A binder for this site on a thioredoxin family protein from Clostridium thermarum had to cover exposed hydrophobic side chains while accommodating the charged groups between them. A proline, a leucine and an isoleucine formed a greasy helical patch, and the neighbouring loops presented a tryptophan, acidic residues and a lysine.

Target sequence: MKEYKATVLNFGAAWCHDWYLQIEVLQAIERELRTPVKFLNVDVDNCPLLAIKYDIKELPTIVILHNEKIKKIITSTQKKEKIFDEIKKVL

Starting minibinder, 89 residues: GFVEELEEKIKEIVGDDAEKNPILGRVLELWVLVANMYLKEEIRERGATSEEEIEEVRKEVIKVYLEFVKKALKFFRANSEEEVEALLN

Folding the sequences together gives this model.
């Protein structure tokens, strides 16, 4: 059983162009990480219950969890290095 | 405006179900917010500027989200409030 040190939720929707840009950025970060981090892309049209759980009010939104607690919420598009730094801070 | 029109059409479909199941109410509130974002994005992507063009986009977005609402209503009516709450945890 794999133990993840953090979880990164990337909330968006099929029509949200910036969501797809963020997906690519997060994939690049995932490939470069040495620590097991779980990455999930969440479509709020198809998964509204999860979006409600985290009180999502704008798209795209990244939520970084550590020990099932919210550690960071990123509601604007950011460069790969900035997102990477925020993830590393919770590890 | 658009938000009020969508809310009225949702009410026609769901009636009192959102009052009986607060989780459904929260889903519908989320989708009104998200639909409004989609409307703005779609108007921009199409370069819609005339009132006729904008109204057509509004109708299309409303149609999309009312289909989600109908599916959600069917789901919430088929499942107990306890079953739906368990999915949130």
């Amino acid at each position: 059983m794999k133990e993840y040190k953090a979880t990164v939720l990337n909330f968006g929707a099929a029509w949200c162009h910036d969501w797809y840009l963020q997906i690519e950025v997060l994939q690049a970060i995932e490939r470069e990480l040495r620590t097991p981090v779980k990455f999930l892309n969440v479509d709020v049209d198809n998964c509204p219950l999860l979006a409600i759980k985290y009180d999502i009010k704008e798209l795209p939104t990244i939520v970084i969890l550590h020990n099932e607690k919210i550690k960071k919420i990123i509601t604007s598009t950011q460069k790969k290095e900035k997102i990477f730094d925020e993830i590393k801070k919770v590890l | 405006g658009f938000v009020e029109e969508l809310e009225e059409k949702i009410k026609e479909i769901v009636g009192d179900d959102a009052e009986k199941n607060p989780i459904l109410g929260r889903v519908l509130e989320l989708w009104v917010l998200v639909a409004n974002m989609y409307l703005k994005e779609e108007i921009r992507e199409r370069g819609a500027t005339s009132e006729e063009e904008i109204e057509e986009v509004r109708k299309e977005v409303i149609k999309v989200y009312l289909e989600f609402v109908k599916k959600a209503l069917k789901f919430f009516r088929a499942n107990s409030e306890e079953e739906v709450e368990a999915l949130l945890n």

Every structure and binding outcome described here came from computation, not experiment.

The binder's third helix supplied most of the starting interface. Its Arg26, Val27 and Leu30 covered target Pro48 and Ile52, Trp31 hydrogen-bonded to the backbone of target Val44, and Val34, Met37, Tyr38 and Glu41 surrounded target Trp15. From the fourth helix, Tyr65 hydrogen-bonded to target Trp15 and Asp45, while Leu87 and Leu88 of the fifth rested on target Leu49. This design was the first baseline.

Carrying p.Tyr38Val + p.Glu41His + p.Leu88Trp, the binder was predicted to be greatly impaired in binding relative to the baseline. Binder Tyr38 and Glu41 had lain against target Trp15, and Leu88 against target Leu49. The mutant could not be placed reliably, so thinner cover for the target indole and crowding at the leucine were only possible explanations.

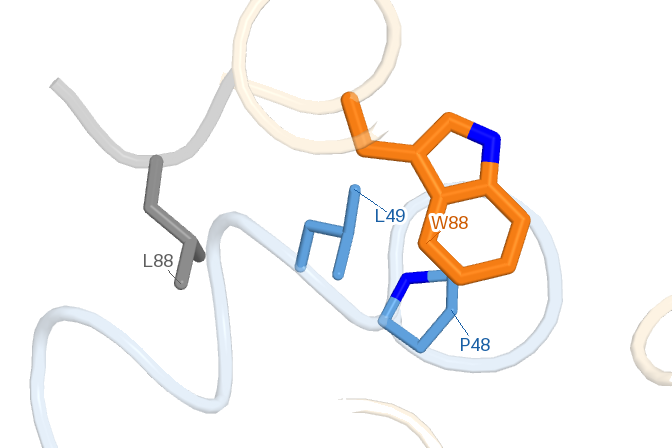
Binder p.Leu88Trp is overlaid on the baseline pose near target Pro48 and Leu49, with the old side chain gray, the new one orange and target residues blue. Throughout, dashed lines are the polar contacts of just the one model drawn; the text goes by what most predictions agree on, which may be fewer bonds.

With p.Ile23Leu + p.Met37His + p.Phe68His, the modelled complex seemed about as tightly bound. Binder position 23 stayed peripheral, and His68 took over the packing on target Asp45. His37 kept methionine's contacts with target Trp15 and Leu59 but lost Glu58, a loss perhaps offset by a new hydrogen bond from binder Glu45 to target His17. The mutations were not retained.

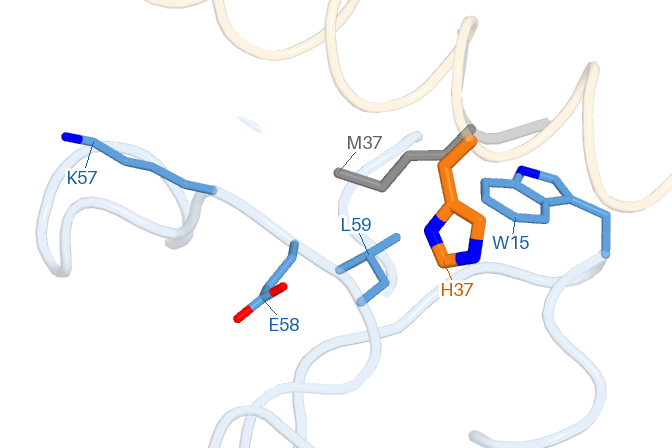
Binder p.Met37His is shown with target Trp15, Lys57, Glu58 and Leu59.

Predicted binding with p.Leu30Asn + p.Tyr38Leu + p.Leu88His worsened sharply. Binder Leu30 had covered target Pro48 and Ile52, whose hydrocarbon side chains offer an amide no hydrogen-bonding partner. That mismatch may have mattered, but the residues facing target Trp15 and Leu49 changed too, and no dependable arrangement emerged.

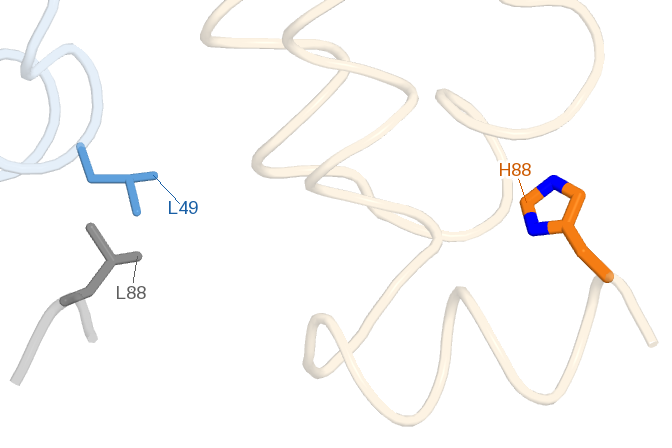
Binder p.Leu88His is overlaid on the baseline pose beside target Leu49.

If the binder underwent p.Glu41Trp + p.Tyr65Glu + p.Phe68Tyr, its complex was expected to form far less readily. Binder Tyr65 and Phe68 had both adjoined target Asp45, so Glu65 plausibly exchanged a hydrogen bond for charge repulsion. Trp41 also added bulk near target Trp15. The new contacts were too uncertain to test either idea.

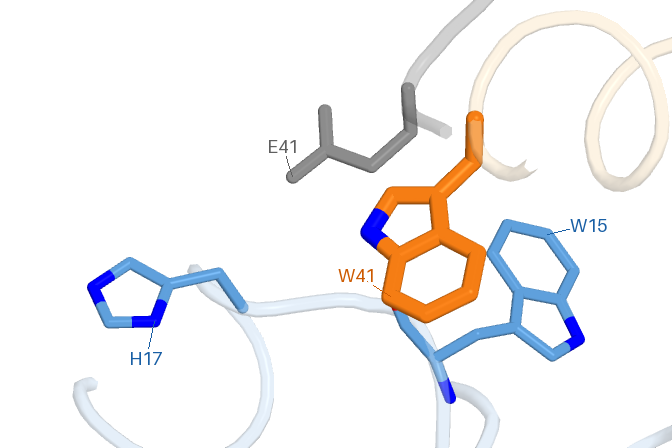
Binder p.Glu41Trp is shown with target Trp15 and His17.

Carrying p.Val27Asp + p.Leu30Met + p.Tyr38Val, the binder fell far below the baseline in computed binding and had no well-defined position. Its Val27 and Leu30 had shared target Pro48, where burying a carboxylate would probably be costly. The mutant also gave up the ring that binder Tyr38 had set against target Trp15.

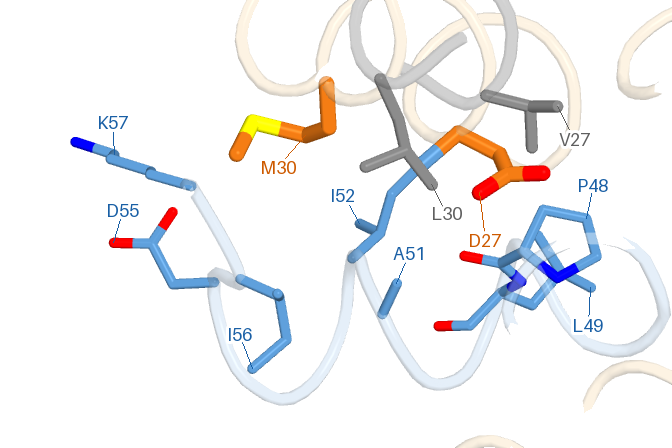
Binder p.Val27Asp + p.Leu30Met is shown with target residues including Pro48, Leu49, Ala51 and Ile52.

With p.Val27His + p.Phe68Lys + p.Leu87Tyr, the complex seemed much more loosely bound in the prediction. The original side chains had packed against target Pro48, Asp45 and Leu49, respectively, and each replacement was more polar. Lysine could in principle pair with the aspartate, but no trustworthy structure supported this.

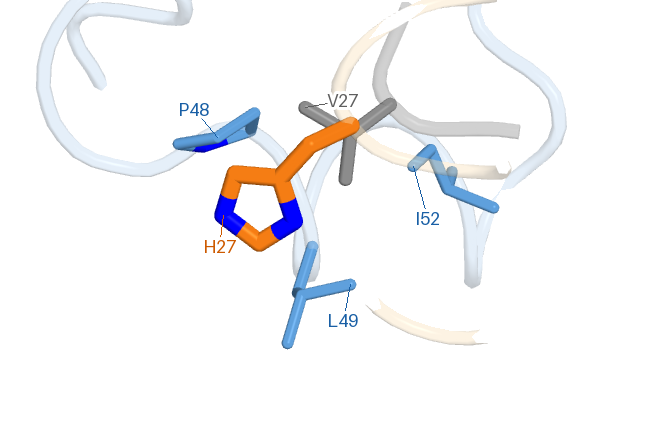
Binder p.Val27His is shown with target Pro48, Leu49 and Ile52.

Modelled binding with p.Leu30Ser + p.Met37Trp + p.Glu41Leu worsened greatly, leaving the geometry unresolved. Serine was probably too small and polar to replace binder Leu30 over target Pro48 and Ile52, although both other mutations altered side chains that had enclosed target Trp15.

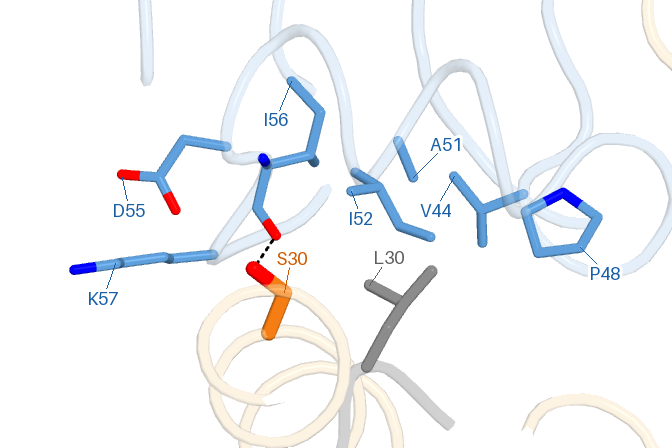
Binder p.Leu30Ser is shown with target residues including Val44, Pro48, Ala51 and Ile52.

Once the binder underwent p.Trp31Lys + p.Met37Arg + p.Tyr65Met, its complex was predicted to form much less readily. Lys31 made a salt bridge with target Asp45, and Arg37 made one with target Asp18 while hydrogen-bonding to the target's Leu59 backbone. However, the hydrogen bonds of binder Trp31 and Tyr65 vanished, and Met65 made no lasting contact. Binder Leu30, Val34 and Glu41 also lost their packing on target Pro48, Val44 and Trp15, respectively. Ion pairs carry a desolvation cost, and these apparently could not replace the original fit.

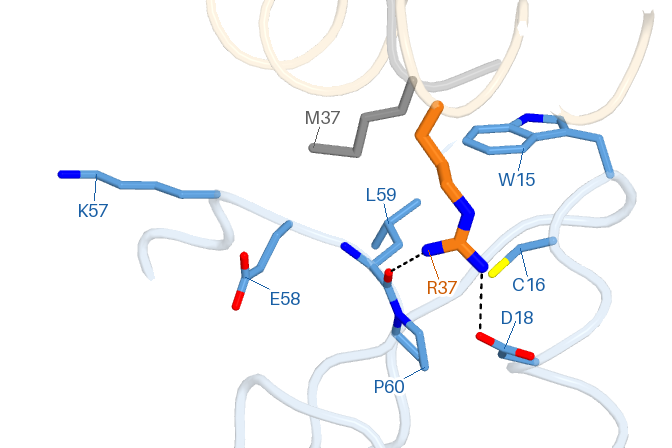
Binder p.Met37Arg is shown with target residues including Trp15, Asp18, Glu58 and Leu59.

Carrying p.Arg26Trp + p.Trp31Val + p.Met37Val, the binder was severely impaired in predicted binding. Its Arg26 and Trp31 had hydrogen-bonded to the target backbone at Ile52 and Val44. A valine side chain cannot donate such a bond, nor match methionine's reach toward target Leu59. Either deficit might have contributed, though the mutant's placement was uncertain.

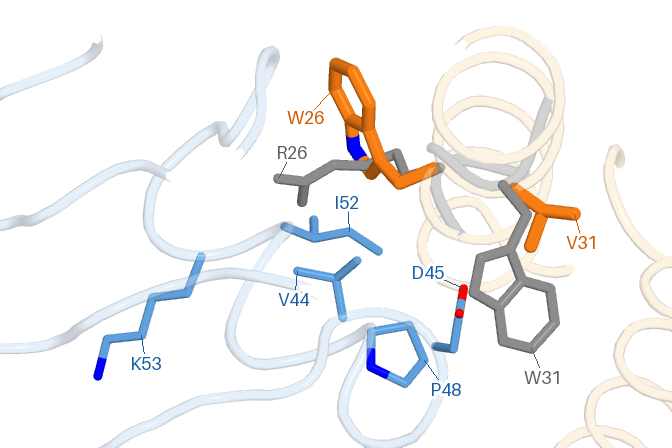
Binder p.Arg26Trp + p.Trp31Val is overlaid on the baseline pose near target Val44, Asp45, Pro48, Ile52 and Lys53.

With p.Arg26Met + p.Met37Ile + p.Phe76Met, the computed complex seemed far looser and its contacts could not be assigned. Met26 lacked arginine's donor for the backbone of target Ile52, and branched Ile37 may have fitted poorly between target Trp15 and Leu59. Binder Phe76 had only grazed target Leu49.

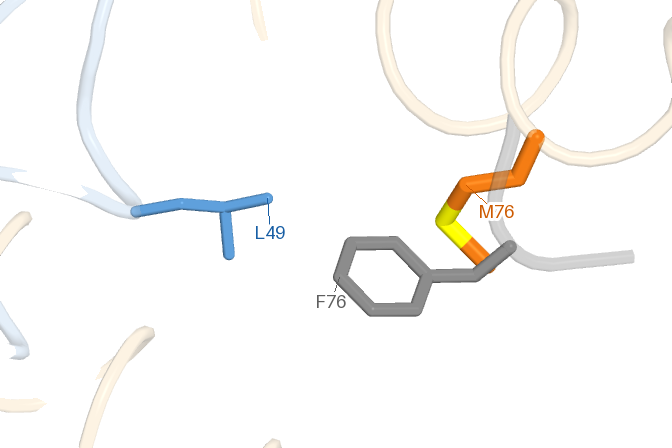
Binder p.Phe76Met is overlaid on the baseline pose beside target Leu49.

Binding with p.Arg26Gln + p.Glu41Ile + p.Phe76Met was predicted to worsen drastically. Glutamine can donate hydrogen bonds but is shorter than the arginine that had reached target Ile52, and Ile41 removed a charged neighbour of target Trp15. Without a credible model of the complex, the cause remained open.

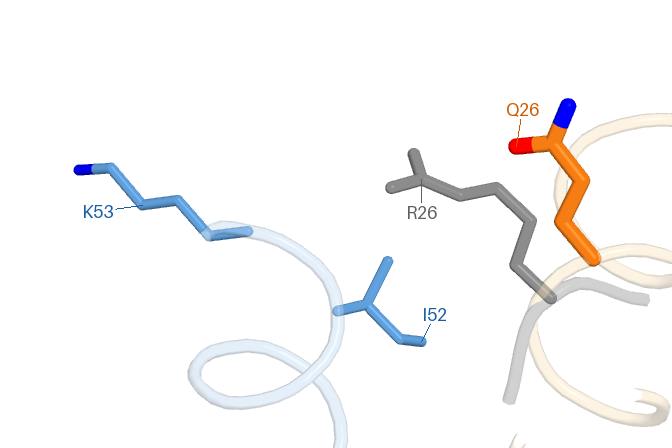
Binder p.Arg26Gln is overlaid on the baseline pose near target Ile52 and Lys53.

If the binder underwent p.Tyr38His + p.Phe68Asn + p.Lys70Arg, its complex was expected to form more readily. His38 preserved tyrosine's packing on target Trp15 and added a hydrogen bond to it, as a compact, polar imidazole can. Asn68 only brushed target Asp45, where phenylalanine had packed, and position 70 made no persistent contact before or after. Elsewhere, binder Leu30 gained target Ala51, and binder Glu45 both packed and hydrogen-bonded with target His17. The benefit may therefore have been distributed, and all three mutations entered the new baseline.

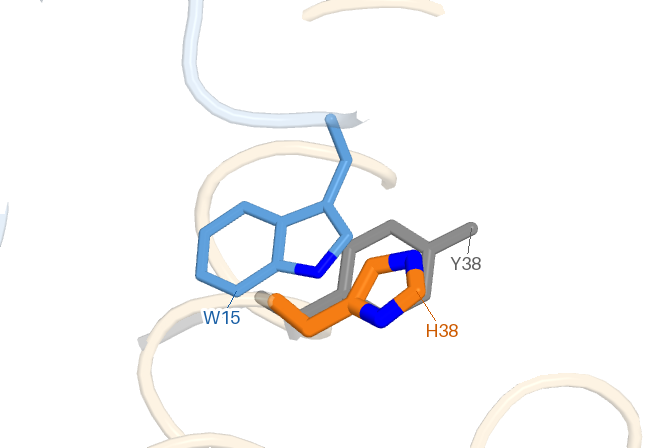
Binder p.Tyr38His is shown with target Trp15.

Carrying p.Arg26Pro + p.Val27Ala + p.Val34Glu, the binder was predicted to be greatly impaired against this baseline. No convincing pose was found, but the chemistry suggested reasons. Proline could disturb the third helix and could not bond to the backbone of target Ile52, alanine offered less surface to target Pro48 and Ile52, and Glu34 put charge where valine had nestled among target Trp15, Val44 and Leu59.

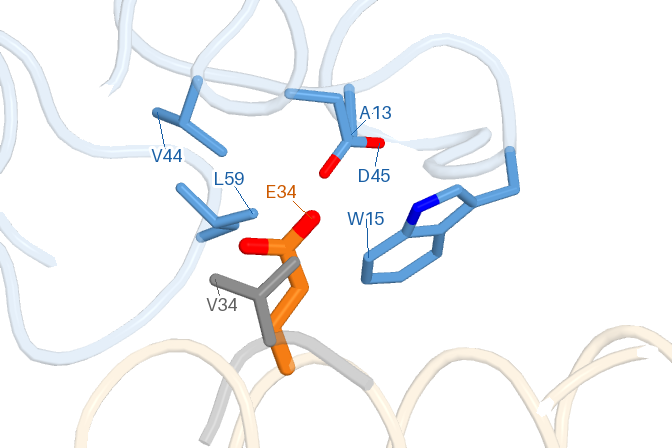
Binder p.Val34Glu is shown with target residues including Trp15, Val44, Asp45 and Leu59.

With p.Leu30Trp + p.Tyr65Arg + p.Asn89Tyr, the modelled complex seemed much more loosely bound. Trp30 left target Pro48 but reached Val44 and Ile56, hydrogen-bonding to the latter's backbone. Arg65 traded tyrosine's bonds to target Trp15 and Asp45 for a salt bridge with that aspartate, and Tyr89 lost a faint contact with target Lys53. Binder Arg26 and Trp31 both lost their bonds to the target backbone, and Val34 left target Val44, suggesting that the new side chains displaced their neighbours.

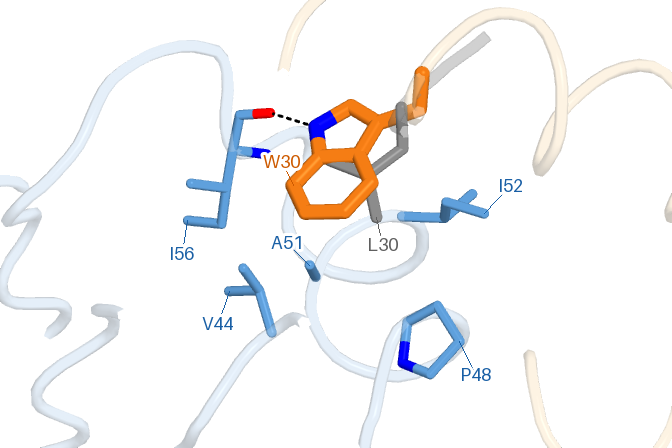
Binder p.Leu30Trp is shown with target Val44, Pro48, Ala51, Ile52 and Ile56.

Predicted binding with p.Trp31Tyr + p.Val84Ile + p.Leu88Val improved. Where binder Trp31 had bonded to the backbone of target Val44, Tyr31 bonded to that of target Asp45 and packed on both this residue and Pro48. A phenol, like an indole, combines a flat face with a donor. Ile84 lost valine's contact with target Leu49, while Val88 kept that partner but gave up target Ile52 and a backbone hydrogen bond to target Lys53. Binder Phe75 and Phe76 now packed on target Leu49, suggesting a useful rearrangement. No mutation could be credited alone, and all were carried forward.

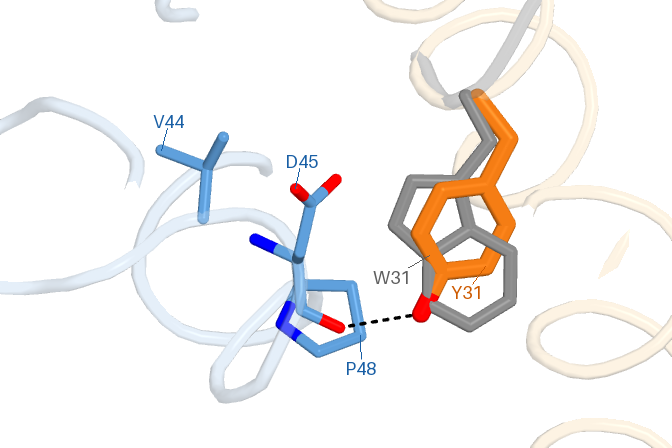
Binder p.Trp31Tyr is shown with target Val44, Asp45 and Pro48.

If the binder underwent p.His38Asn + p.Asn68His + p.Phe75Tyr, its complex was expected to form about as readily. Asn38 still packed on target Trp15 without histidine's hydrogen bond, His68 met target Asp45 more fully, and Tyr75 stayed on target Leu49. Binder Ile84 replaced Leu87 against that leucine, and Leu30 lost target Ala51. Gains and losses apparently balanced, and the baseline stood.

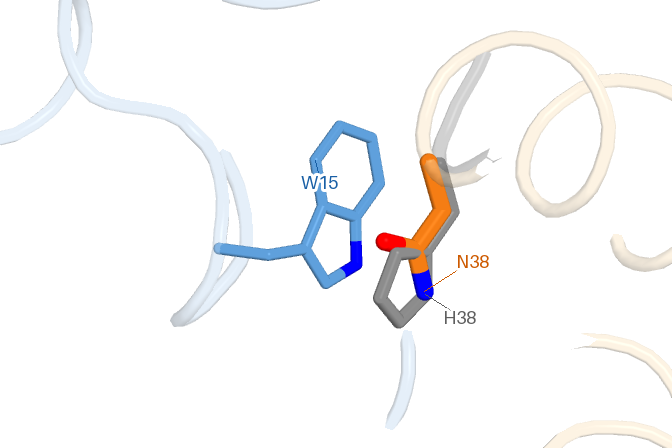
Binder p.His38Asn is shown with target Trp15.

The best design thus carried p.Trp31Tyr + p.Tyr38His + p.Phe68Asn + p.Lys70Arg + p.Val84Ile + p.Leu88Val. It was predicted to bind far better than the starting design, through a confidently modelled interface.

Final sequence: GFVEELEEKIKEIVGDDAEKNPILGRVLELYVLVANMHLKEEIRERGATSEEEIEEVRKEVIKVYLENVRKALKFFRANSEEEIEALVN

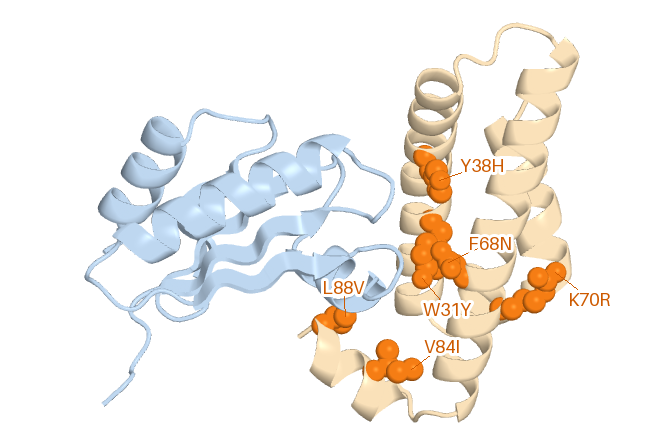
The whole final complex is shown with the target pale blue, the binder pale orange and side chains that differ from the start as orange spheres.

For this target, the predictions favored a modestly sized hydrophobic core bordered by hydrogen bonds, although the grouped mutations made each positional preference an inference. Binder Val27 and Leu30 suited the patch around target Pro48 and Ile52, while Val34 and Met37 suited target Trp15 and Leu59, with histidine tolerated at 37. Binder Phe75, Phe76, Leu87 and Val88 gave target Leu49 a nonpolar cover.

Around that core, the favored binder residues were Arg26 and an aromatic donor at 31 for the target backbone, and Tyr65 to link target Trp15 and Asp45. Beside the target tryptophan, the predictions favored keeping Glu41 and giving position 38 a side chain with a polar group, such as histidine, over valine or leucine. They disfavored mutants that put charge or much greater bulk into the core, placed proline in the contact helix, or exchanged aromatic packing and hydrogen bonds for salt bridges.